# Side-chain replacements in an antibody Fv directed at the BTBD9 BTB domain

The target is the BTB domain of mouse BTB/POZ domain-containing protein 9: GDVTFVVEKKHFPAHRVILAARCQYFRALLYGGMRESQPEAEIPLQDTTAEAFTMLLRYIYTGRATLTD

The starting Fv, numbered sequentially along each chain, is: VH: EVKLEESGGGLVQAGGSMKLSCVASGFTFSDYVMNWVRQSPEKGLEWVAEIRNKANNYATHYAESVKGRFSISRDDSRSTVYLQMNNLRAEDTGIYYCTRTMGFLPRTFLYWGQGTSVTVSS VL: DIVLTQSPASLAVSPGQRATISCRPSESLIGDNIDYLNWFQQKPGQPPKLLIYAEFLRASGVPARFTGSGSGTDFSLNIHPMEEDDIAMYFCQQGSKGPVTFGGGTKLEIK

Predicted structure:
Amino acid sequence: GDVTFVVEKKHFPAHRVILAARCQYFRALLYGGMRESQPEAEIPLQDTTAEAFTMLLRYIYTGRATLTD
Amino acid sequence: EVKLEESGGGLVQAGGSMKLSCVASGFTFSDYVMNWVRQSPEKGLEWVAEIRNKANNYATHYAESVKGRFSISRDDSRSTVYLQMNNLRAEDTGIYYCTRTMGFLPRTFLYWGQGTSVTVSS
Amino acid sequence: DIVLTQSPASLAVSPGQRATISCRPSESLIGDNIDYLNWFQQKPGQPPKLLIYAEFLRASGVPARFTGSGSGTDFSLNIHPMEEDDIAMYFCQQGSKGPVTFGGGTKLEIK
Repeated sequence: GDVTFVVEKKHFPAHRVILAARCQYFRALLYGGMRESQPEAEIPLQDTTAEAFTMLLRYIYTGRATLTD
Repeated sequence: EVKLEESGGGLVQAGGSMKLSCVASGFTFSDYVMNWVRQSPEKGLEWVAEIRNKANNYATHYAESVKGRFSISRDDSRSTVYLQMNNLRAEDTGIYYCTRTMGFLPRTFLYWGQGTSVTVSS
Repeated sequence: DIVLTQSPASLAVSPGQRATISCRPSESLIGDNIDYLNWFQQKPGQPPKLLIYAEFLRASGVPARFTGSGSGTDFSLNIHPMEEDDIAMYFCQQGSKGPVTFGGGTKLEIK
């Protein structure tokens, strides 16, 4: 991946193009000229759990809302 | 512990003005979008105003029902968000909550204060 | 503005049983983004508490008996098994299109 999110000290590599294509908020974050749009950004996320973020990424990448707790 | 504490509510005459404050603690205030949401028995929960963080140039947005009469502002050095309410109407009566959104989902209200009551008499 | 119609307005459920609350937006929330359909619980004298965000993700500390589902124009909050602590008002909220709007609420009681 070309971007990494950090949630609960876990690293989640991802692809800017896929996130931006499927989520307007990630498009703004990653391409909006802020620090998160910089190459090699590591982006800490507060307010979510590693489990919830895993499910969110799966939904973005597959288009499916799979709740596999 | 994230904490939001509203103040400044009370009784006010229609046509009057009032300024609400919300003091925040337990997080880096300048990184977050802040909102006011109000609640009344007649209208339920109603979003009022948003002020975005420094990274988004402190952009502000308002519900149509309050546009031109209300002004949201923030002082990051004091970790405080404000709501200036002018030309108040009876329909502005309600409990006003200060809310902090999730950092990556700016329209998801994660933390709420206890609210401050505003009563506009005619 | 998107109107969120919740049903039923009031619901009584026995402990251990399933409660289902519906939220229907006046137009589809489907777009080029994830739907931002959220659910809140509100107990008397307290502010709303976020339960579910992005239609199906549980907020931190929310028990697994709360599940969100649906898409587009039909969303549900499911509580199974129902517990006495779940007596509250429940609100849906959208942030996907236009200004943020909330549903009118559903009162959940023990039967």

All structures and outcomes here are computed predictions, not experimental measurements.

## Step 1: glycine in place of light-chain Asn33

Of the starting template and the Gly33 variant, neither is predicted to bind better. In CDR-L1, Asn33 only grazes target Arg22, Cys23 and Gln24, and glycine still grazes the first two. The side chain appears to contribute little, and the template stays.

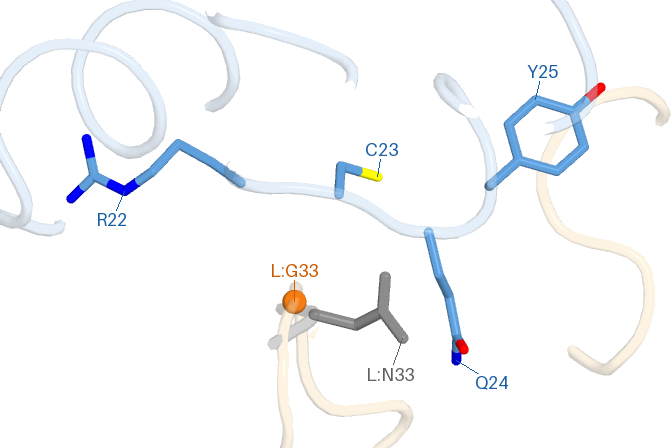
Light-chain Asn33 to glycine near target Arg22, Cys23 and Gln24, with the old side chain gray, the new orange and the target blue. Here and below, any dashes link polar atoms that lie close in one sampled model; the text goes by what most predictions agree on, which may be fewer bonds.

## Step 2: serine in place of light-chain Gly31, glycine in place of Asn33

This pair is predicted to strengthen binding and becomes the template. Gly33 now forms a backbone hydrogen bond to target Tyr59, while position 31 has no stable contact before or after. Since Gly33 alone is neutral, Ser31 probably matters, perhaps by shaping CDR-L1 together with it.

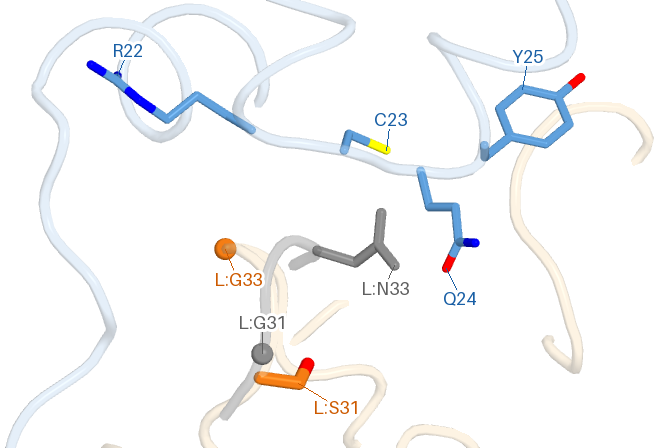
Light-chain Gly31 to serine and Asn33 to glycine, with target Arg22 to Tyr25.

## Step 3: threonine in place of light-chain Ile30, tyrosine in place of Phe56

The predicted effect on binding is unfavorable, and the template stays. Neither residue at position 30 holds a target contact. In CDR-L2, Phe56 packs against target Met55 and Tyr59, whereas tyrosine trades Tyr59 for Ala65 and Leu67. Light-chain Ile34 also loses target Ile60. The hydroxyl may suit this largely nonpolar patch poorly, but the replacements are not separated.

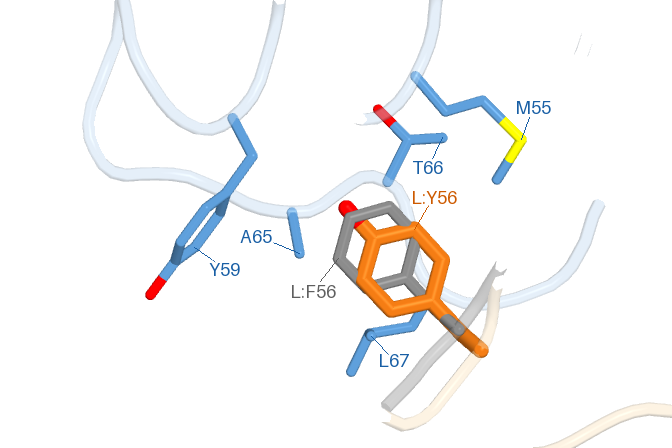
Light-chain Phe56 to tyrosine, with target Met55, Tyr59, Ala65 and Leu67.

## Step 4: leucine in place of heavy-chain Phe104 and of light-chain Ile30

The template is predicted to bind better than this variant and is retained. In CDR-H3, Phe104 lies against target Tyr25, Leu45, Asp47 and Thr48; leucine keeps only Tyr25. The pose shifts, and light-chain Ile34 loses target Ile60. Position 30 still makes no stable contact, so losing the broad aromatic ring is the likelier cause.

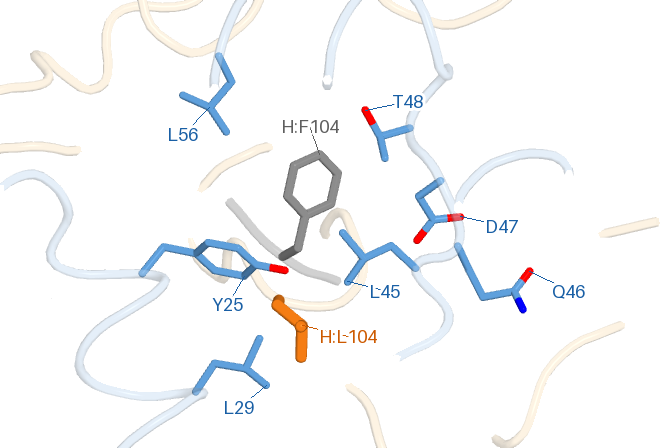
Heavy-chain Phe104 to leucine, with target Tyr25, Leu45, Asp47 and Thr48.

## Step 5: serine in place of heavy-chain Phe104

Serine is predicted to weaken binding greatly, and the template stays. The packing of Phe104 gives way to a complex that cannot be modelled reliably. This single replacement suggests that the ring is an anchor for which a small polar side chain cannot substitute.

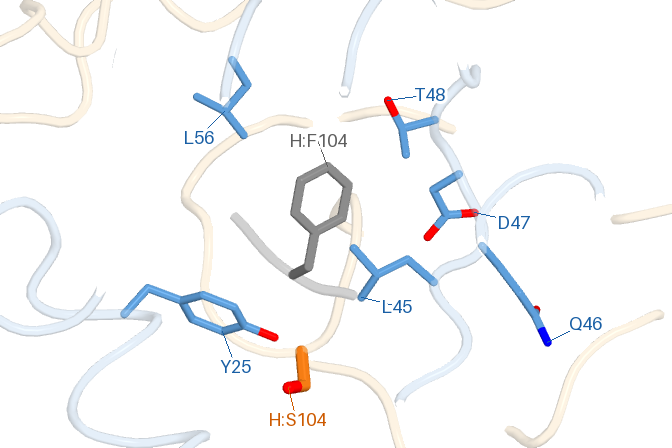
Heavy-chain Phe104 to serine, overlaid on the template pose, with target Tyr25, Leu45, Asp47 and Thr48.

## Step 6: asparagine in place of light-chain Asp35, methionine in place of Glu55

The computed effect on binding is favorable, and the pair enters the template. Asn35 in CDR-L1 brushes target Tyr59, where aspartate has no stable contact. Position 55 in CDR-L2 exchanges a light touch on target Tyr59 for one on Ala65, and light-chain Ile34 loses target Ile60. These contacts hardly explain the gain, though removing negative charge beside a largely nonpolar surface may help.

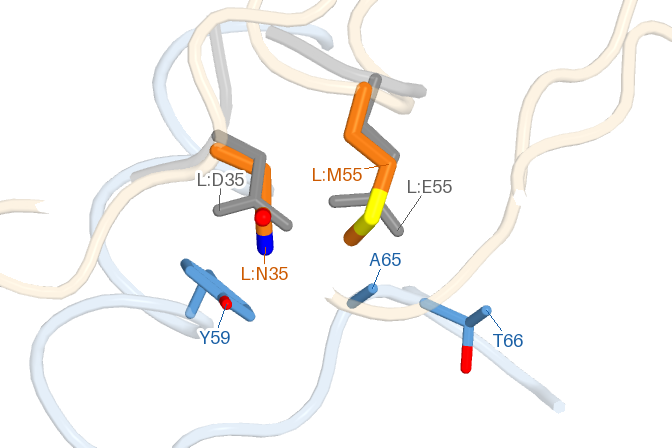
Light-chain Asp35 to asparagine and Glu55 to methionine, with target Tyr59, Ala65 and Thr66.

## Step 7: asparagine in place of light-chain Tyr53, arginine in place of Met55

Of the two designs, the template is by far the better predicted binder and stays. Its framework Tyr53 hydrogen-bonds to target Thr48, and its Met55 grazes target Ala65; the variant has no reliable pose. Asparagine may be too short to keep the bond, or the new charge may be disruptive.

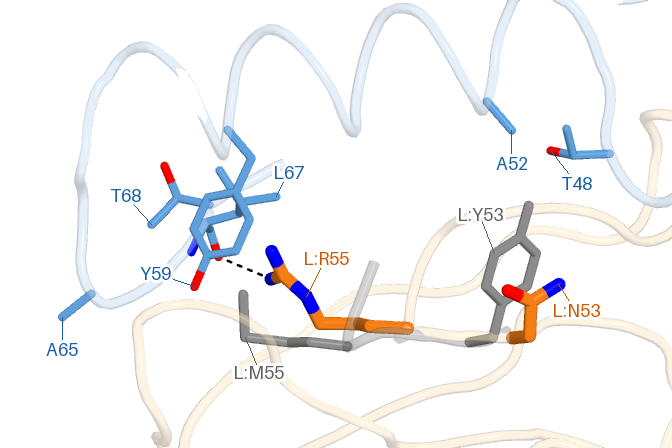
Light-chain Tyr53 to asparagine and Met55 to arginine, with target Thr48, Ala52, Tyr59 and Ala65.

## Step 8: methionine in place of light-chain Leu57, isoleucine in place of Ser60

These CDR-L2 replacements are predicted to weaken binding greatly and are dropped. Like leucine, Met57 packs against helical target residues Ala52, Met55 and Leu56. Ser60 skims target Thr49, whereas isoleucine presses on Asp47 and Thr48.

Elsewhere, the backbone bond to target Tyr59 passes from light-chain Gly33 to Asn35, light-chain Ile34 regains target Ile60, and heavy-chain Ala55 meets target Met34. The added contacts do not explain the loss, although isoleucine may crowd a polar loop.

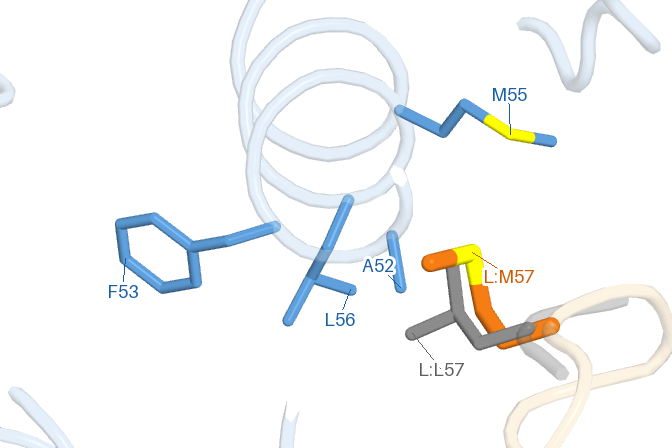
Light-chain Leu57 to methionine, with target Ala52, Phe53, Met55 and Leu56.

## Step 9: arginine in place of heavy-chain Phe104, valine in place of Tyr111

The predicted effect is strongly unfavorable, and the template stays. Phe104 packs against target Tyr25, Asp47, Thr48 and Leu56, while Tyr111, also in CDR-H3, only brushes Asp47. The variant cannot be placed with confidence. A charge in the ring's largely hydrophobic site is a plausible cause, though valine may contribute.

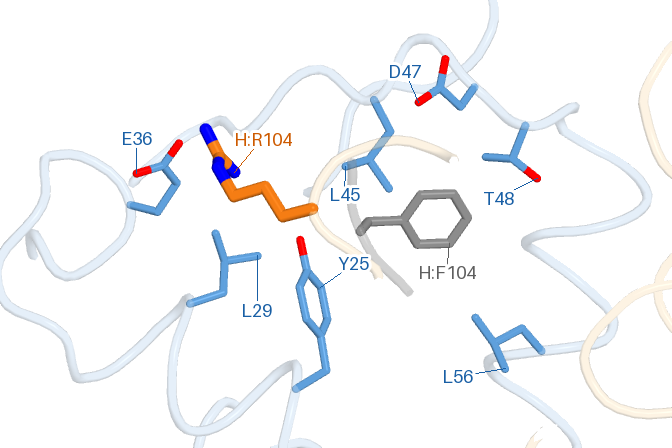
Heavy-chain Phe104 to arginine, overlaid on the template pose, with target Tyr25, Asp47, Thr48 and Leu56.

## Step 10: asparagine in place of light-chain Gly33, glutamate in place of Met55

Neither this double reversion nor the template is the better predicted binder, so the template stays. Asn33 keeps the backbone bond to target Tyr59, Glu55 loses the faint contact with target Ala65, and light-chain Ile34 regains target Ile60. This points toward the retained Ser31 and Asn35 as sources of the earlier gains, although neither is tested alone.

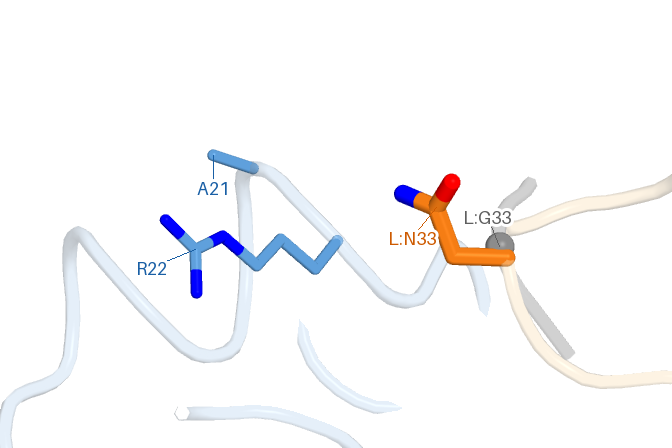
Light-chain Gly33 to asparagine, with target Ala21 and Arg22.

## Step 11: arginine in place of light-chain Tyr53, asparagine in place of Ser60

The pair is predicted to weaken binding sharply and is dropped. The Tyr53 bond to target Thr48 and the light Ser60 contact with target Thr49 give way to an uncertain pose. Flexible, charged arginine may be a poor substitute for tyrosine's rigidly held hydroxyl, but its effect is not isolated.

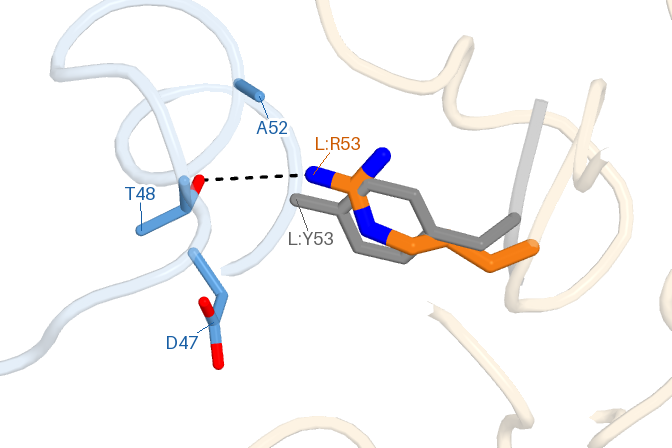
Light-chain Tyr53 to arginine, with target Asp47, Thr48 and Ala52.

## Step 12: glycine in place of heavy-chain Pro106

The computed effect on binding is strongly favorable, and Gly106 joins the template. Neither proline nor glycine holds a target contact here, but their CDR-H3 neighbors change. Heavy-chain Phe104 gains target Phe26 and Phe53, and heavy-chain Leu105 gains target Tyr25. Heavy-chain Met102 loses its packing on target Asp47, and Gly103 its backbone bond to target Tyr25. Freeing the backbone from proline's ring probably lets the loop seat its hydrophobic side chains more deeply.

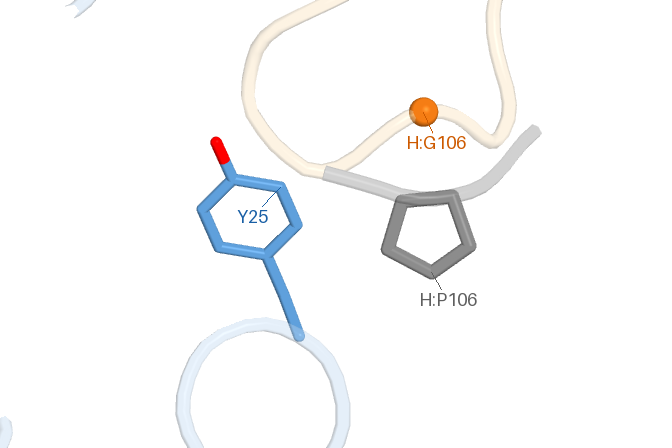
Heavy-chain Pro106 to glycine, with target Tyr25.

## Step 13: histidine in place of heavy-chain Tyr32

Predicted binding favors neither design, and the template stays. In CDR-H1, Tyr32 skims target Gln46 and Asp47, and histidine skims only Asp47. This peripheral position appears to tolerate a smaller ring.

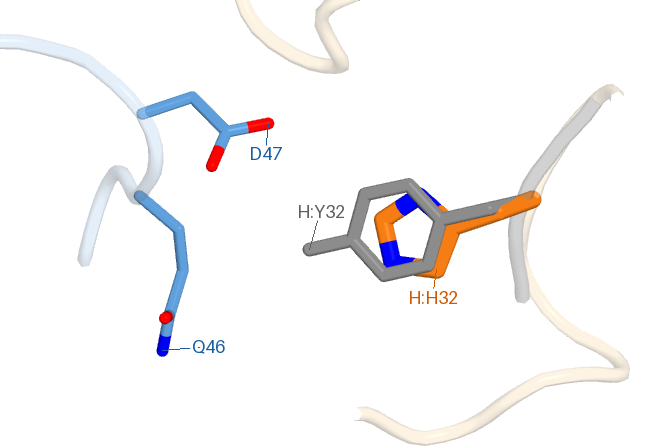
Heavy-chain Tyr32 to histidine, with target Gln46 and Asp47.

## Step 14: methionine in place of heavy-chain Tyr32

Methionine is predicted to leave binding essentially unchanged and is not adopted. It too keeps only the faint contact with target Asp47, and heavy-chain Phe104 loses target Phe26. Position 32 seems not to need a ring at all.

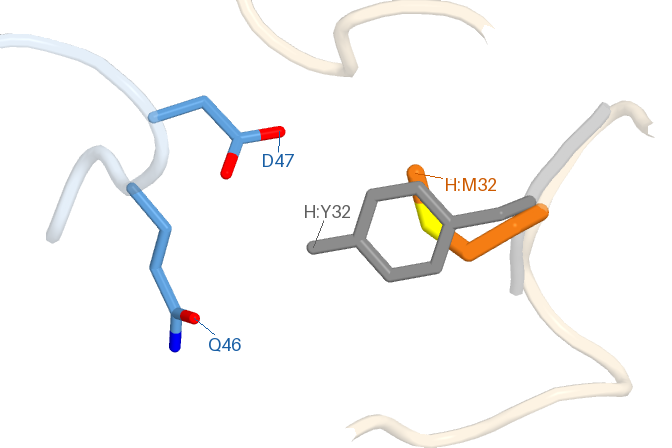
Heavy-chain Tyr32 to methionine, with target Gln46 and Asp47.

## Step 15: tryptophan in place of heavy-chain Phe104

The predicted effect is unfavorable, and the template stays. Tryptophan keeps phenylalanine's contacts with target Tyr25, Leu45, Asp47, Thr48, Phe53 and Leu56 but loses Phe26. The bond from light-chain Tyr53 to target Thr48 also disappears. Since losing Phe26 is tolerated in step 14, the likelier problem is that the larger ring disturbs this neighboring bond.

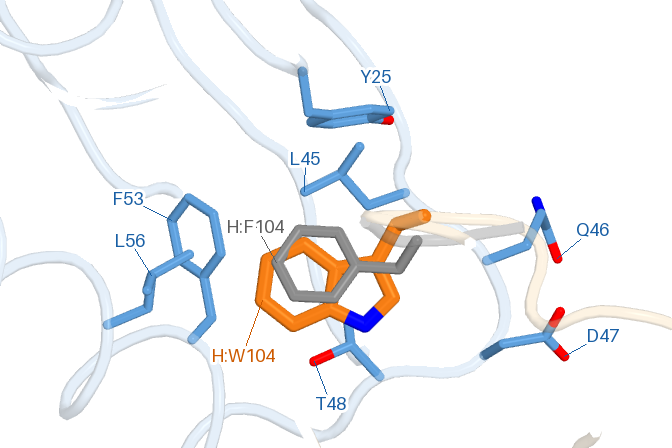
Heavy-chain Phe104 to tryptophan, with target Tyr25, Leu45, Thr48, Phe53 and Leu56.

## Step 16: arginine in place of heavy-chain Leu105, phenylalanine in place of light-chain Tyr53

The template is by far the better predicted binder and stays. Its Leu105 packs against target Tyr25 and Leu56, and its Tyr53 bonds to target Thr48; the variant has no dependable pose. Arginine brings charge to a hydrophobic contact and phenylalanine lacks the bonding hydroxyl, so either could be responsible.

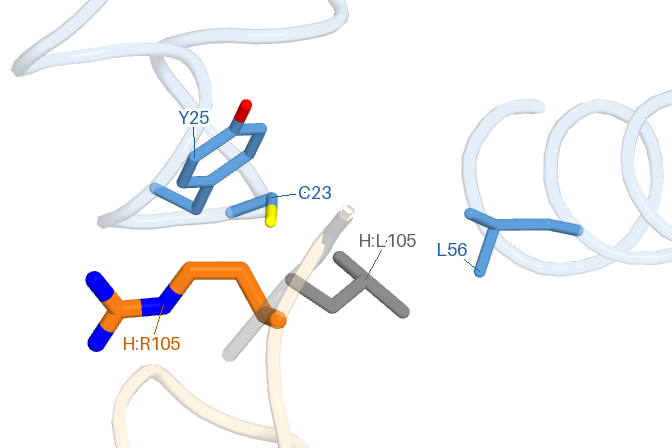
Heavy-chain Leu105 to arginine, with target Cys23, Tyr25 and Leu56.

## The final design and the target's preferences

The best design is the template from step 12, carrying light-chain Ser31, Gly33, Asn35 and Met55 and heavy-chain Gly106. It has a confidently modelled interface and is predicted to bind far better than the starting Fv.

Its sequence is: VH: EVKLEESGGGLVQAGGSMKLSCVASGFTFSDYVMNWVRQSPEKGLEWVAEIRNKANNYATHYAESVKGRFSISRDDSRSTVYLQMNNLRAEDTGIYYCTRTMGFLGRTFLYWGQGTSVTVSS VL: DIVLTQSPASLAVSPGQRATISCRPSESLISDGINYLNWFQQKPGQPPKLLIYAMFLRASGVPARFTGSGSGTDFSLNIHPMEEDDIAMYFCQQGSKGPVTFGGGTKLEIK

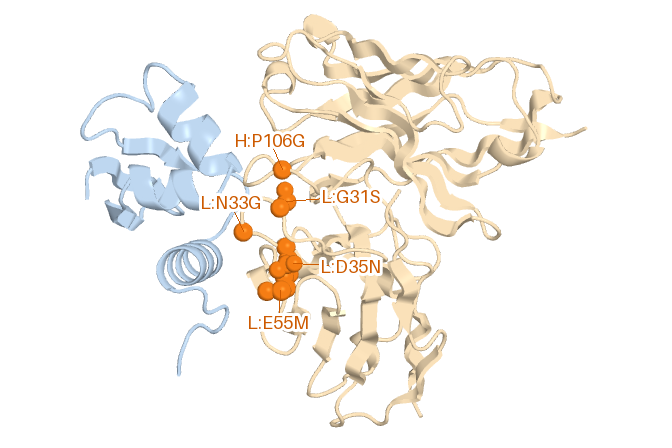
The final complex, with the target pale blue, the binder pale orange and side chains that differ from the start as orange spheres.

The predictions favor a hydrophobic center built on CDR-H3. Heavy-chain Phe104 fills the site lined by target Tyr25, Phe26, Leu45, Phe53 and Leu56, with Leu105 alongside and flexible Gly106 next in the loop. Light-chain Ile34, Phe56 and Leu57 extend the nonpolar packing across target Ala52, Met55, Leu56, Tyr59 and Ala65.

Polar partners surround this center. Target Asp47 takes a salt bridge from heavy-chain Arg100 and a backbone bond from Gly103. Light-chain Tyr53 bonds to target Thr48, and the light-chain Gly33 backbone to target Tyr59. Light-chain Asp32 and Arg58 pair with target Arg27 and Glu51, respectively, although none of these salt bridges is tested by replacement.

The predictions also favor keeping light-chain Ser31 and Asn35, while heavy-chain position 32 tolerates change. They disfavor proline at heavy-chain position 106 and every smaller, larger or charged substitute tried for Phe104. On the weaker evidence of paired replacements, they also argue against removing light-chain Tyr53, altering light-chain Phe56, Leu57 or Ser60, or placing a charge at heavy-chain position 105.